Editing a minibinder against a C40 family peptidase

Our starting design is a 69-residue minibinder, modelled with a long loop lying across its target, a C40 family peptidase, and a helix touching the target on either side of that loop. All the structures and binding outcomes here come from computation, and none from measurement.

The target sequence: MASAIINTAKSYLNVPYVWGGTSVQGFDCSGFIQYVYGKHGVTLPRVTSDQYNAGTAISKSSLKPGDLVFFETYKPGASHVGIYLGNNQFIHASSGAGKVIISNLTSTYYTEHYIGSRRVLK

The starting binder: EDKYGLEPEQYIELVFFLAKKKGMKPPDSFDVEGVNSDALIKNMMNYFKLSKKEMKEMLKEFKEYLKSQ

The binder's loop, from Pro27 to Asn36, makes most of the hydrogen bonds, reaching from the target's Tyr17 and Trp19 past Ser95 to Tyr109 and Tyr110. The binder's first helix leans on target Tyr74 and Trp19, and its second on Tyr17, Trp19 and Ser95. Each mutant is made from the best design so far and compared with it, and the edited residues are always the binder's.

1. We begin with Asn43 to Arg, in the second helix. The asparagine rests against the target's Tyr17 and Trp19 and hydrogen-bonds to the backbone of both. The mutant's predicted grip on the target is far looser than before. It has no reliable modelled position, so we cannot read new contacts. A long, charged arginine probably cannot reproduce the close fit of a short amide.

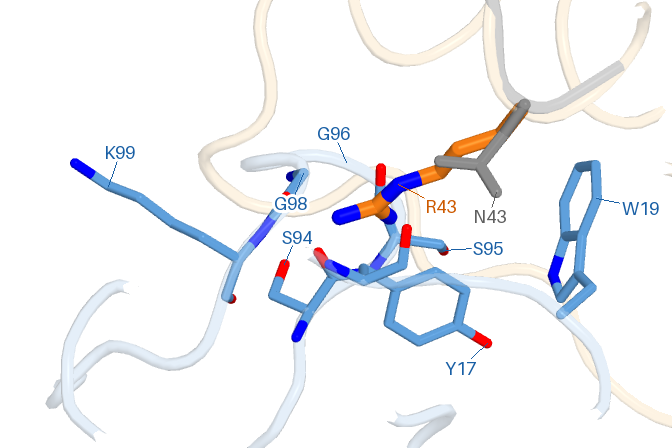
Asn43 to Arg is overlaid on the earlier pose near target Tyr17 and Trp19, with the old side chain gray, the new one orange and target residues blue. Here and below, any dashes link polar atoms that lie close in one sampled model; the discussion ignores those that don't recur across predictions.

2. Next is Glu33 to Ile, in the loop, where the glutamate lies against target Tyr109 and Tyr110. Predicted binding deteriorates, and the complex becomes uncertain. Aromatic neighbours might seem to invite a hydrophobic residue, but a flexible chain with a polar tip may suit this spot better than a stiff, branched one.

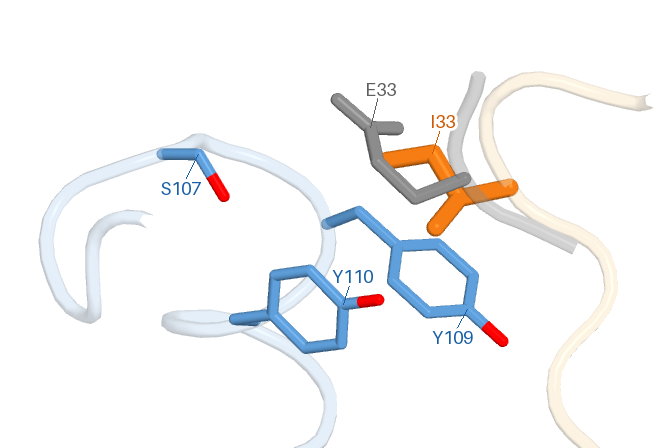
Glu33 to Ile is shown with target Ser107, Tyr109 and Tyr110.

3. Consider Ser29 to Ala. This loop serine hydrogen-bonds to target Tyr17, while its backbone bonds to Trp19. The predicted affinity is lowered, and the binder's placement is left in doubt. Alanine removes only the hydroxyl, which suggests that this position benefits from a side chain able to hydrogen-bond.

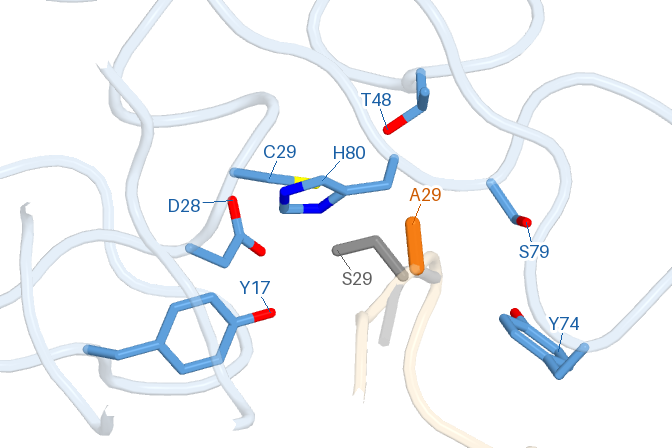
Ser29 to Ala is shown among target residues including Tyr17, Cys29 and Thr48.

4. Now we take Phe30 to Asn. The phenylalanine sits against target Trp19, Tyr74 and Ser95, and its backbone bonds to Thr73 and Ser79. The affinity prediction shows a steep decline, with no trustworthy arrangement of the two chains. A small amide likely cannot replace the broad nonpolar surface that the ring offers its aromatic neighbours.

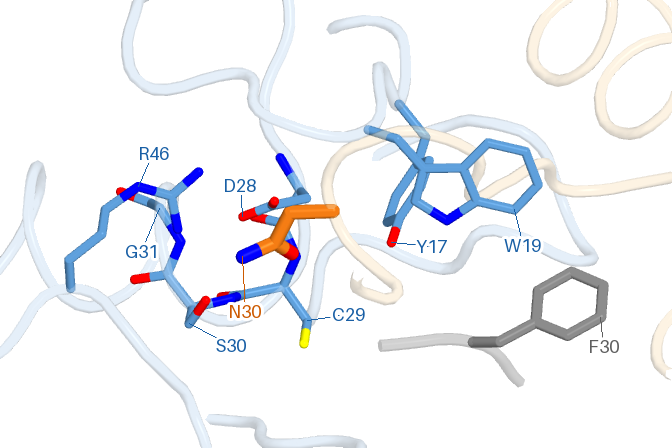
Phe30 to Asn is overlaid on the earlier pose near target Tyr17, Trp19 and Cys29.

5. This mutant combines Val32 to Ser, Asn43 to Leu and Asn46 to Lys. Val32 contacts target Tyr109 and bonds to it through the backbone, Asn43 holds Tyr17 and Trp19, and Asn46 only grazes Val18. With these edits, binding is expected to be severely compromised. No dependable complex emerges. Lost packing at 32 or lost hydrogen bonds at 43 could be responsible, but we cannot separate the edits.

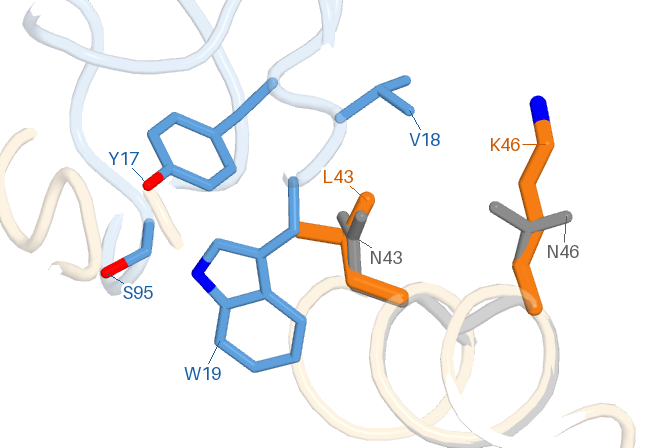
Asn43 to Leu and Asn46 to Lys are overlaid on the earlier pose beside target Tyr17, Val18 and Trp19.

6. Asn43 to Gly removes the side chain that reaches the backbone of target Tyr17 and Trp19. Carrying this edit, the binder is predicted to attach less firmly, though the drop is smaller than with arginine. Its position is again uncertain. Since both a longer side chain and none at all do worse, asparagine's particular fit seems to matter, and glycine may also weaken the helix.

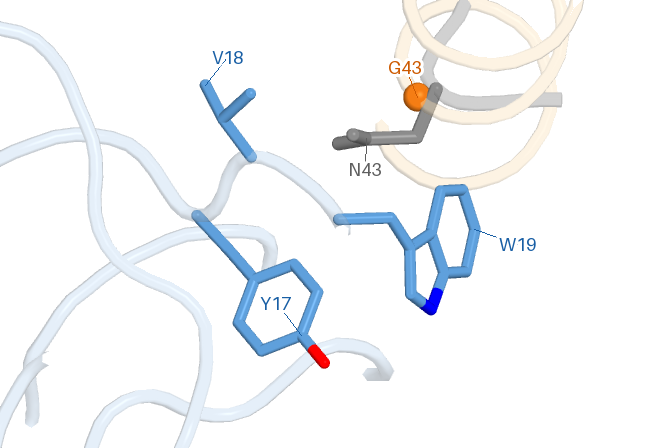
Asn43 to Gly is shown beside target Tyr17, Val18 and Trp19.

7. Here Asp28 to Asn, Ser29 to Asn and Asn43 to Lys come together. The binder's Asp28 hydrogen-bonds to target Ser30 and Thr48, and through its backbone to Lys75, while Ser29 and Asn43 both engage Tyr17 and Trp19. The modelled grip is much looser than before, and the binder finds no convincing position. Several polar contacts are probably disturbed at once, so no single edit can be blamed.

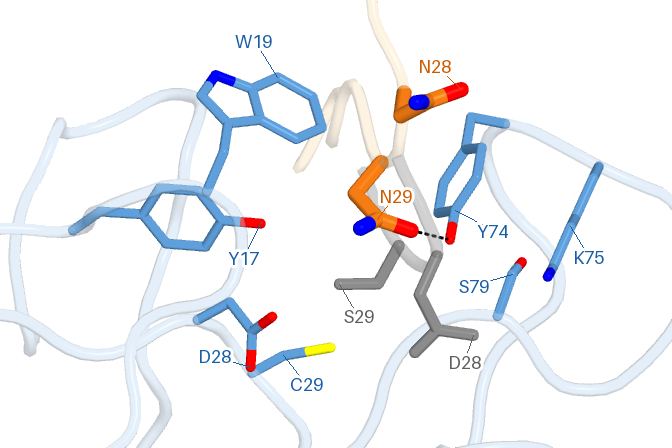
Ser29 to Asn and Asp28 to Asn are shown near target Tyr17, Trp19, Tyr74 and Lys75.

8. We turn to Asp31 to Ser, Asn43 to Glu and Asn46 to Asp. Asp31 nestles against target His80 and forms a web of hydrogen bonds with Ser94, Ser95, Gly96 and Tyr110. Asn43 holds Tyr17 and Trp19, and Asn46 brushes Val18. Computed binding deteriorates sharply, leaving no reliable complex. Serine may be too short to sustain that web, although the helix edits could also account for the loss.

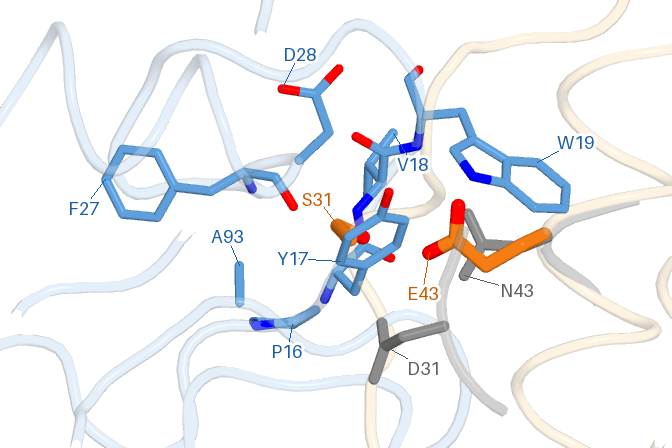
Asp31 to Ser and Asn43 to Glu are overlaid on the earlier pose near target Tyr17, Trp19 and Ala93.

9. Consider Ser29 to Asp, replacing the hydroxyl that bonds to target Tyr17. Predicted affinity is neither appreciably raised nor lowered. The aspartate keeps the backbone bond to Trp19, gives up Tyr17, touches Cys29 and bonds to Thr48, but it sits near the like charge of the target's Asp28. The binder's own Asp28 lets go of Thr48 and shifts its backbone bond from Lys75 to Tyr74. Gains and losses apparently cancel, and we keep the serine.

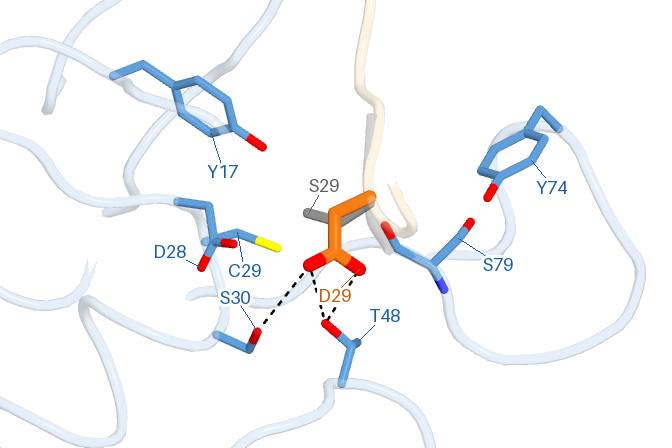
Ser29 to Asp is shown with target Tyr17, Asp28, Cys29 and Thr48.

10. The next mutant has Ser29 to Tyr, Asp31 to Tyr and Val32 to Ser. The original residues engage target Tyr17 and Trp19, the region around Ser95, and Tyr109, respectively. The prediction is a large decline in affinity, with the binder's placement unresolved. Bulky rings may crowd a closely fitted loop, though their effect is entangled with that of losing the valine.

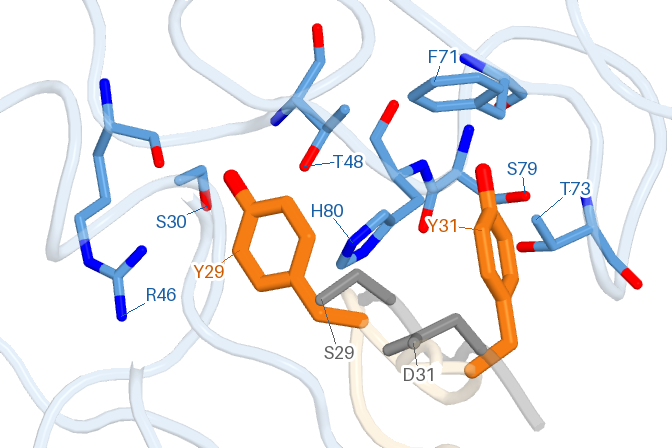
Asp31 to Tyr and Ser29 to Tyr are overlaid on the earlier pose near target Thr48, Ser79 and His80.

11. Glu61 to Gln changes a residue in the third helix that has no lasting contact with the target. Binding would be essentially untouched, according to the prediction. The glutamine also stays clear of the target, which probably explains the result. A salt bridge appears between binder Asp28 and target Lys75 without evident benefit, and the edit is not kept.

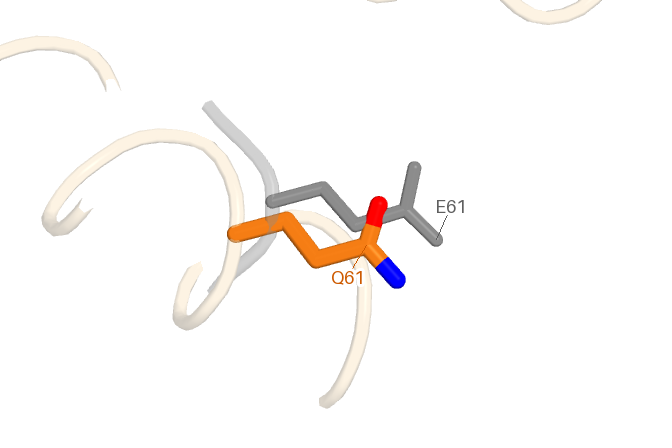
Glu61 to Gln is shown with no target residue close enough to draw.

12. Now comes Gly34 to Lys, at a loop position that only skims target Gly96 and Ala97. With lysine here, the binder is expected to attach more firmly. The new residue lies against Ala97, plausibly adding contact where glycine offers almost none, and it may also restrain the loop. We carry Lys34 forward in the best design so far.

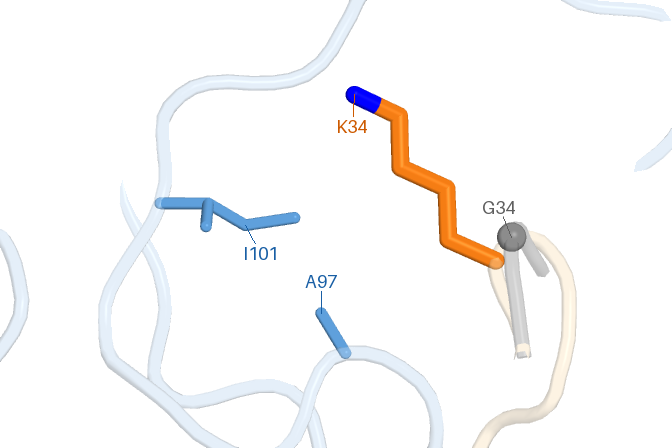
Gly34 to Lys is shown with target Ala97 and Ile101.

13. This mutant joins Pro27 to Ala, Ala39 to Leu and Leu40 to Asn. Pro27 rests on target Trp19 and bonds through its backbone to Tyr74. In the second helix, Ala39 grazes Gly98, and Leu40 covers Ser95 and Gly96. The predicted grip is far looser than before, and no credible complex forms. Lost nonpolar contact at 27 or 40, or crowding at 39, might each contribute.

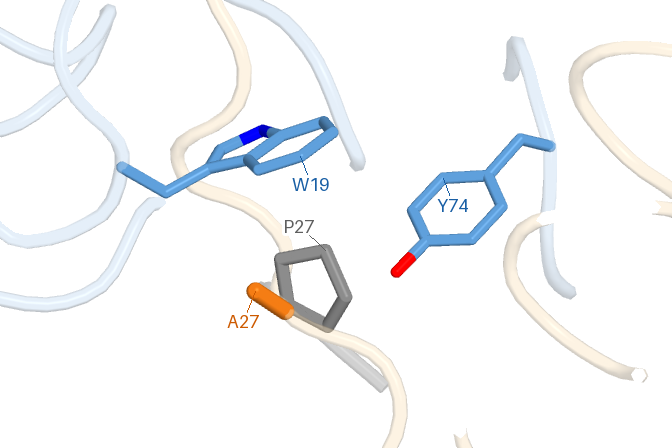
Pro27 to Ala is overlaid on the earlier pose with target Trp19 and Tyr74.

14. Ile12 to Lys alters a first-helix residue that leans on target Tyr74. Predicted binding improves over the best design so far. Lysine still lies against Tyr74, while binder Asp28 gains a salt bridge to target Lys75 and binder Phe30 loses contact with Ser95. Lysine's hydrocarbon stem may serve the ring while its charged tip stays in water, though the contacts do not settle the reason. Lys12 is carried forward.

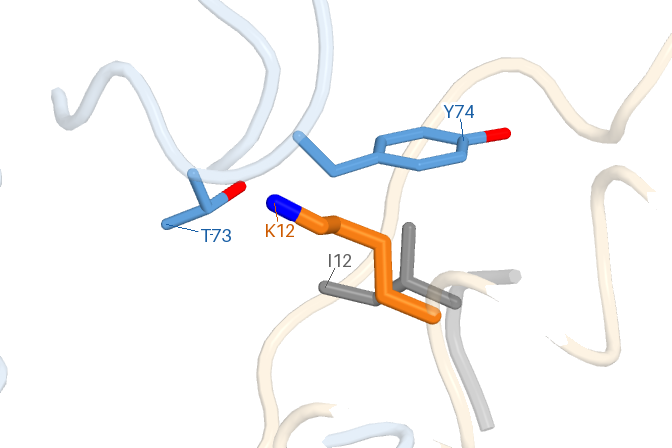
Ile12 to Lys is shown beside target Thr73 and Tyr74.

15. Consider Glu7 to Thr, Val15 to Met and Met44 to Phe together. Glu7 makes no persistent target contact, whereas Val15 and Met44 touch target Trp19 from the first and second helices. The computed affinity is greatly raised. Phe44 lies against Trp19, Met15 now meets Tyr74, and Thr7 remains uninvolved. Binder Asp28 gains a backbone bond to Tyr74, while Leu40 leaves Ser95 and Asn43 loses its bond to Trp19. Better packing around the target's rings is a plausible cause, but the credit belongs to the set, and we keep all three edits.

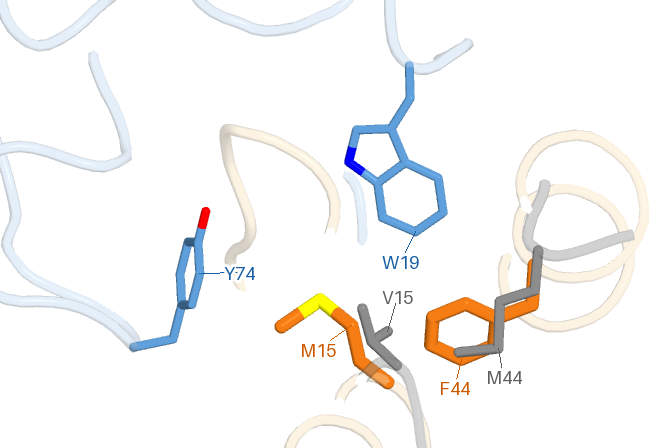
Val15 to Met and Met44 to Phe are shown with target Trp19 and Tyr74.

16. Lys56 to Glu reverses a charge in the third helix, at a position with no regular target contact. The affinity prediction shows no real departure from the best design so far. The glutamate makes no contact either. The salt bridge from binder Asp28 to target Lys75 disappears, suggesting again that it counts for little. We retain Lys56.

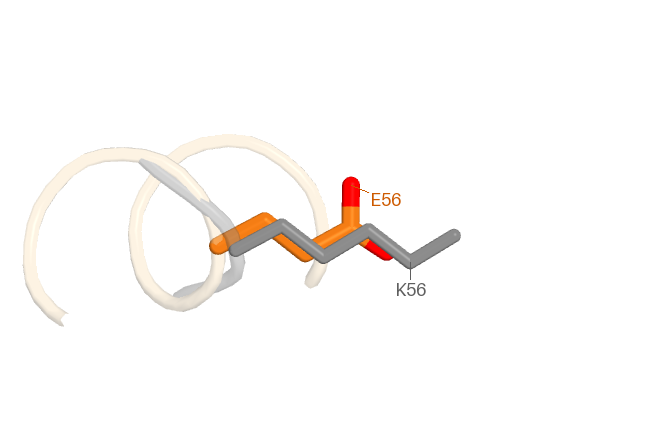
Lys56 to Glu is shown with no target residue near enough to appear.

17. Pro27 to Glu edits, on its own, the loop residue that meets target Trp19 and bonds through its backbone to Tyr74. With this edit, modelled binding is badly compromised, and the binder cannot be placed with assurance. Proline offers a nonpolar ring and restricts the backbone, and a flexible, charged glutamate probably supplies neither benefit.

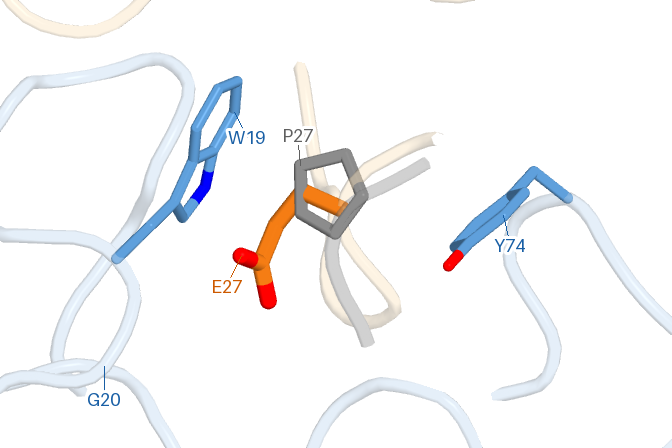
Pro27 to Glu is shown with target Trp19, Gly20 and Tyr74.

18. Val32 to Leu slightly lengthens the loop side chain that contacts target Tyr109. Carrying leucine, the binder is predicted to attach much less firmly. Yet both the packing and the backbone bond to Tyr109 persist. Binder Leu40 gains contact with Trp19, and the salt bridge to Lys75 goes, a loss that cost little before. These contacts do not explain so large a drop. Perhaps valine's branching near the backbone helps hold the loop's shape.

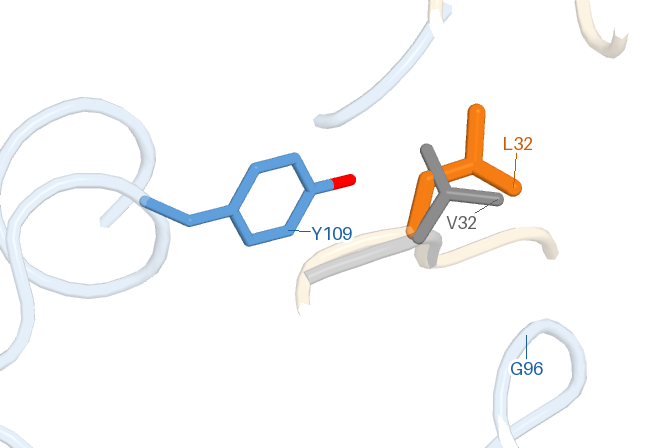
Val32 to Leu is shown with target Gly96 and Tyr109.

19. Phe44 to Ile replaces the second-helix ring that lies against target Trp19. The mutant's predicted grip is looser than before. Isoleucine still touches Trp19, but binder Met15 moves from Tyr74 to Trp19, and binder Asp28 loses its backbone bond to Tyr74. The larger, flatter phenylalanine seems to fill this space better and may keep Met15 directed toward the tyrosine, so we retain it.

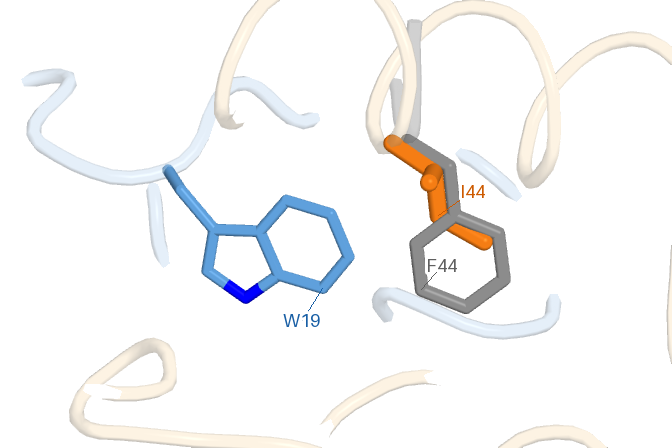
Phe44 to Ile is shown against target Trp19.

The best design overall is mutant 15, which carries Glu7 to Thr, Ile12 to Lys, Val15 to Met, Gly34 to Lys and Met44 to Phe. It is predicted to bind far better than the start, and its interface is modelled with confidence.

Its sequence: EDKYGLTPEQYKELMFFLAKKKGMKPPDSFDVEKVNSDALIKNFMNYFKLSKKEMKEMLKEFKEYLKSQ

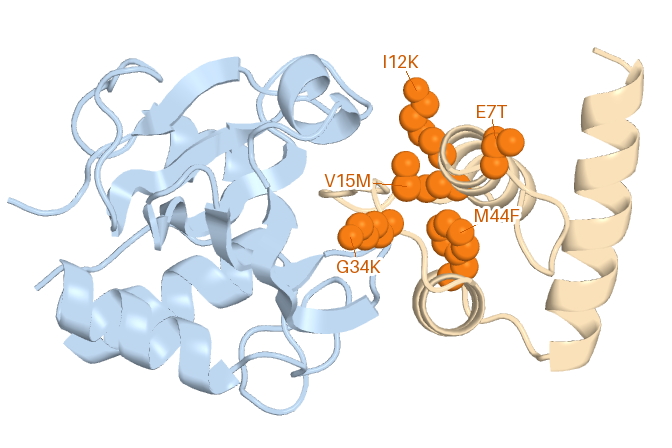
The whole final complex shows the target in pale blue and the binder in pale orange, with side chains that differ from the start as orange spheres.

So what does this target want? The predictions favor close packing around its Trp19 and Tyr74. The binder meets Trp19 with Pro27, Phe44 and Tyr47, and Tyr74 with Lys12, Met15, Phe16 and Phe30. Proline at 27, aromatic rings at 30 and 44, and lysine over isoleucine at 12 have support from single edits, while Met15 is supported only as part of a group.

Elsewhere in the loop, the predictions favor a small hydrogen-bonding residue at 29, valine at 32 and glutamate at 33 against target Tyr109, and lysine at 34 beside target Ala97. Asp28 and Asp31 make polar contacts worth preserving, though neither is tested alone. In the second helix, asparagine is preferred at 43, where it reaches the backbone of target Tyr17.

The changes to avoid, by these predictions, are replacing the rings at 27 or 30 with polar side chains, stripping the hydroxyl at 29, and putting leucine at 32, isoleucine at 33 or 44, or arginine or glycine at 43. Changing the charge at 56 or 61, away from the interface, is expected to do little.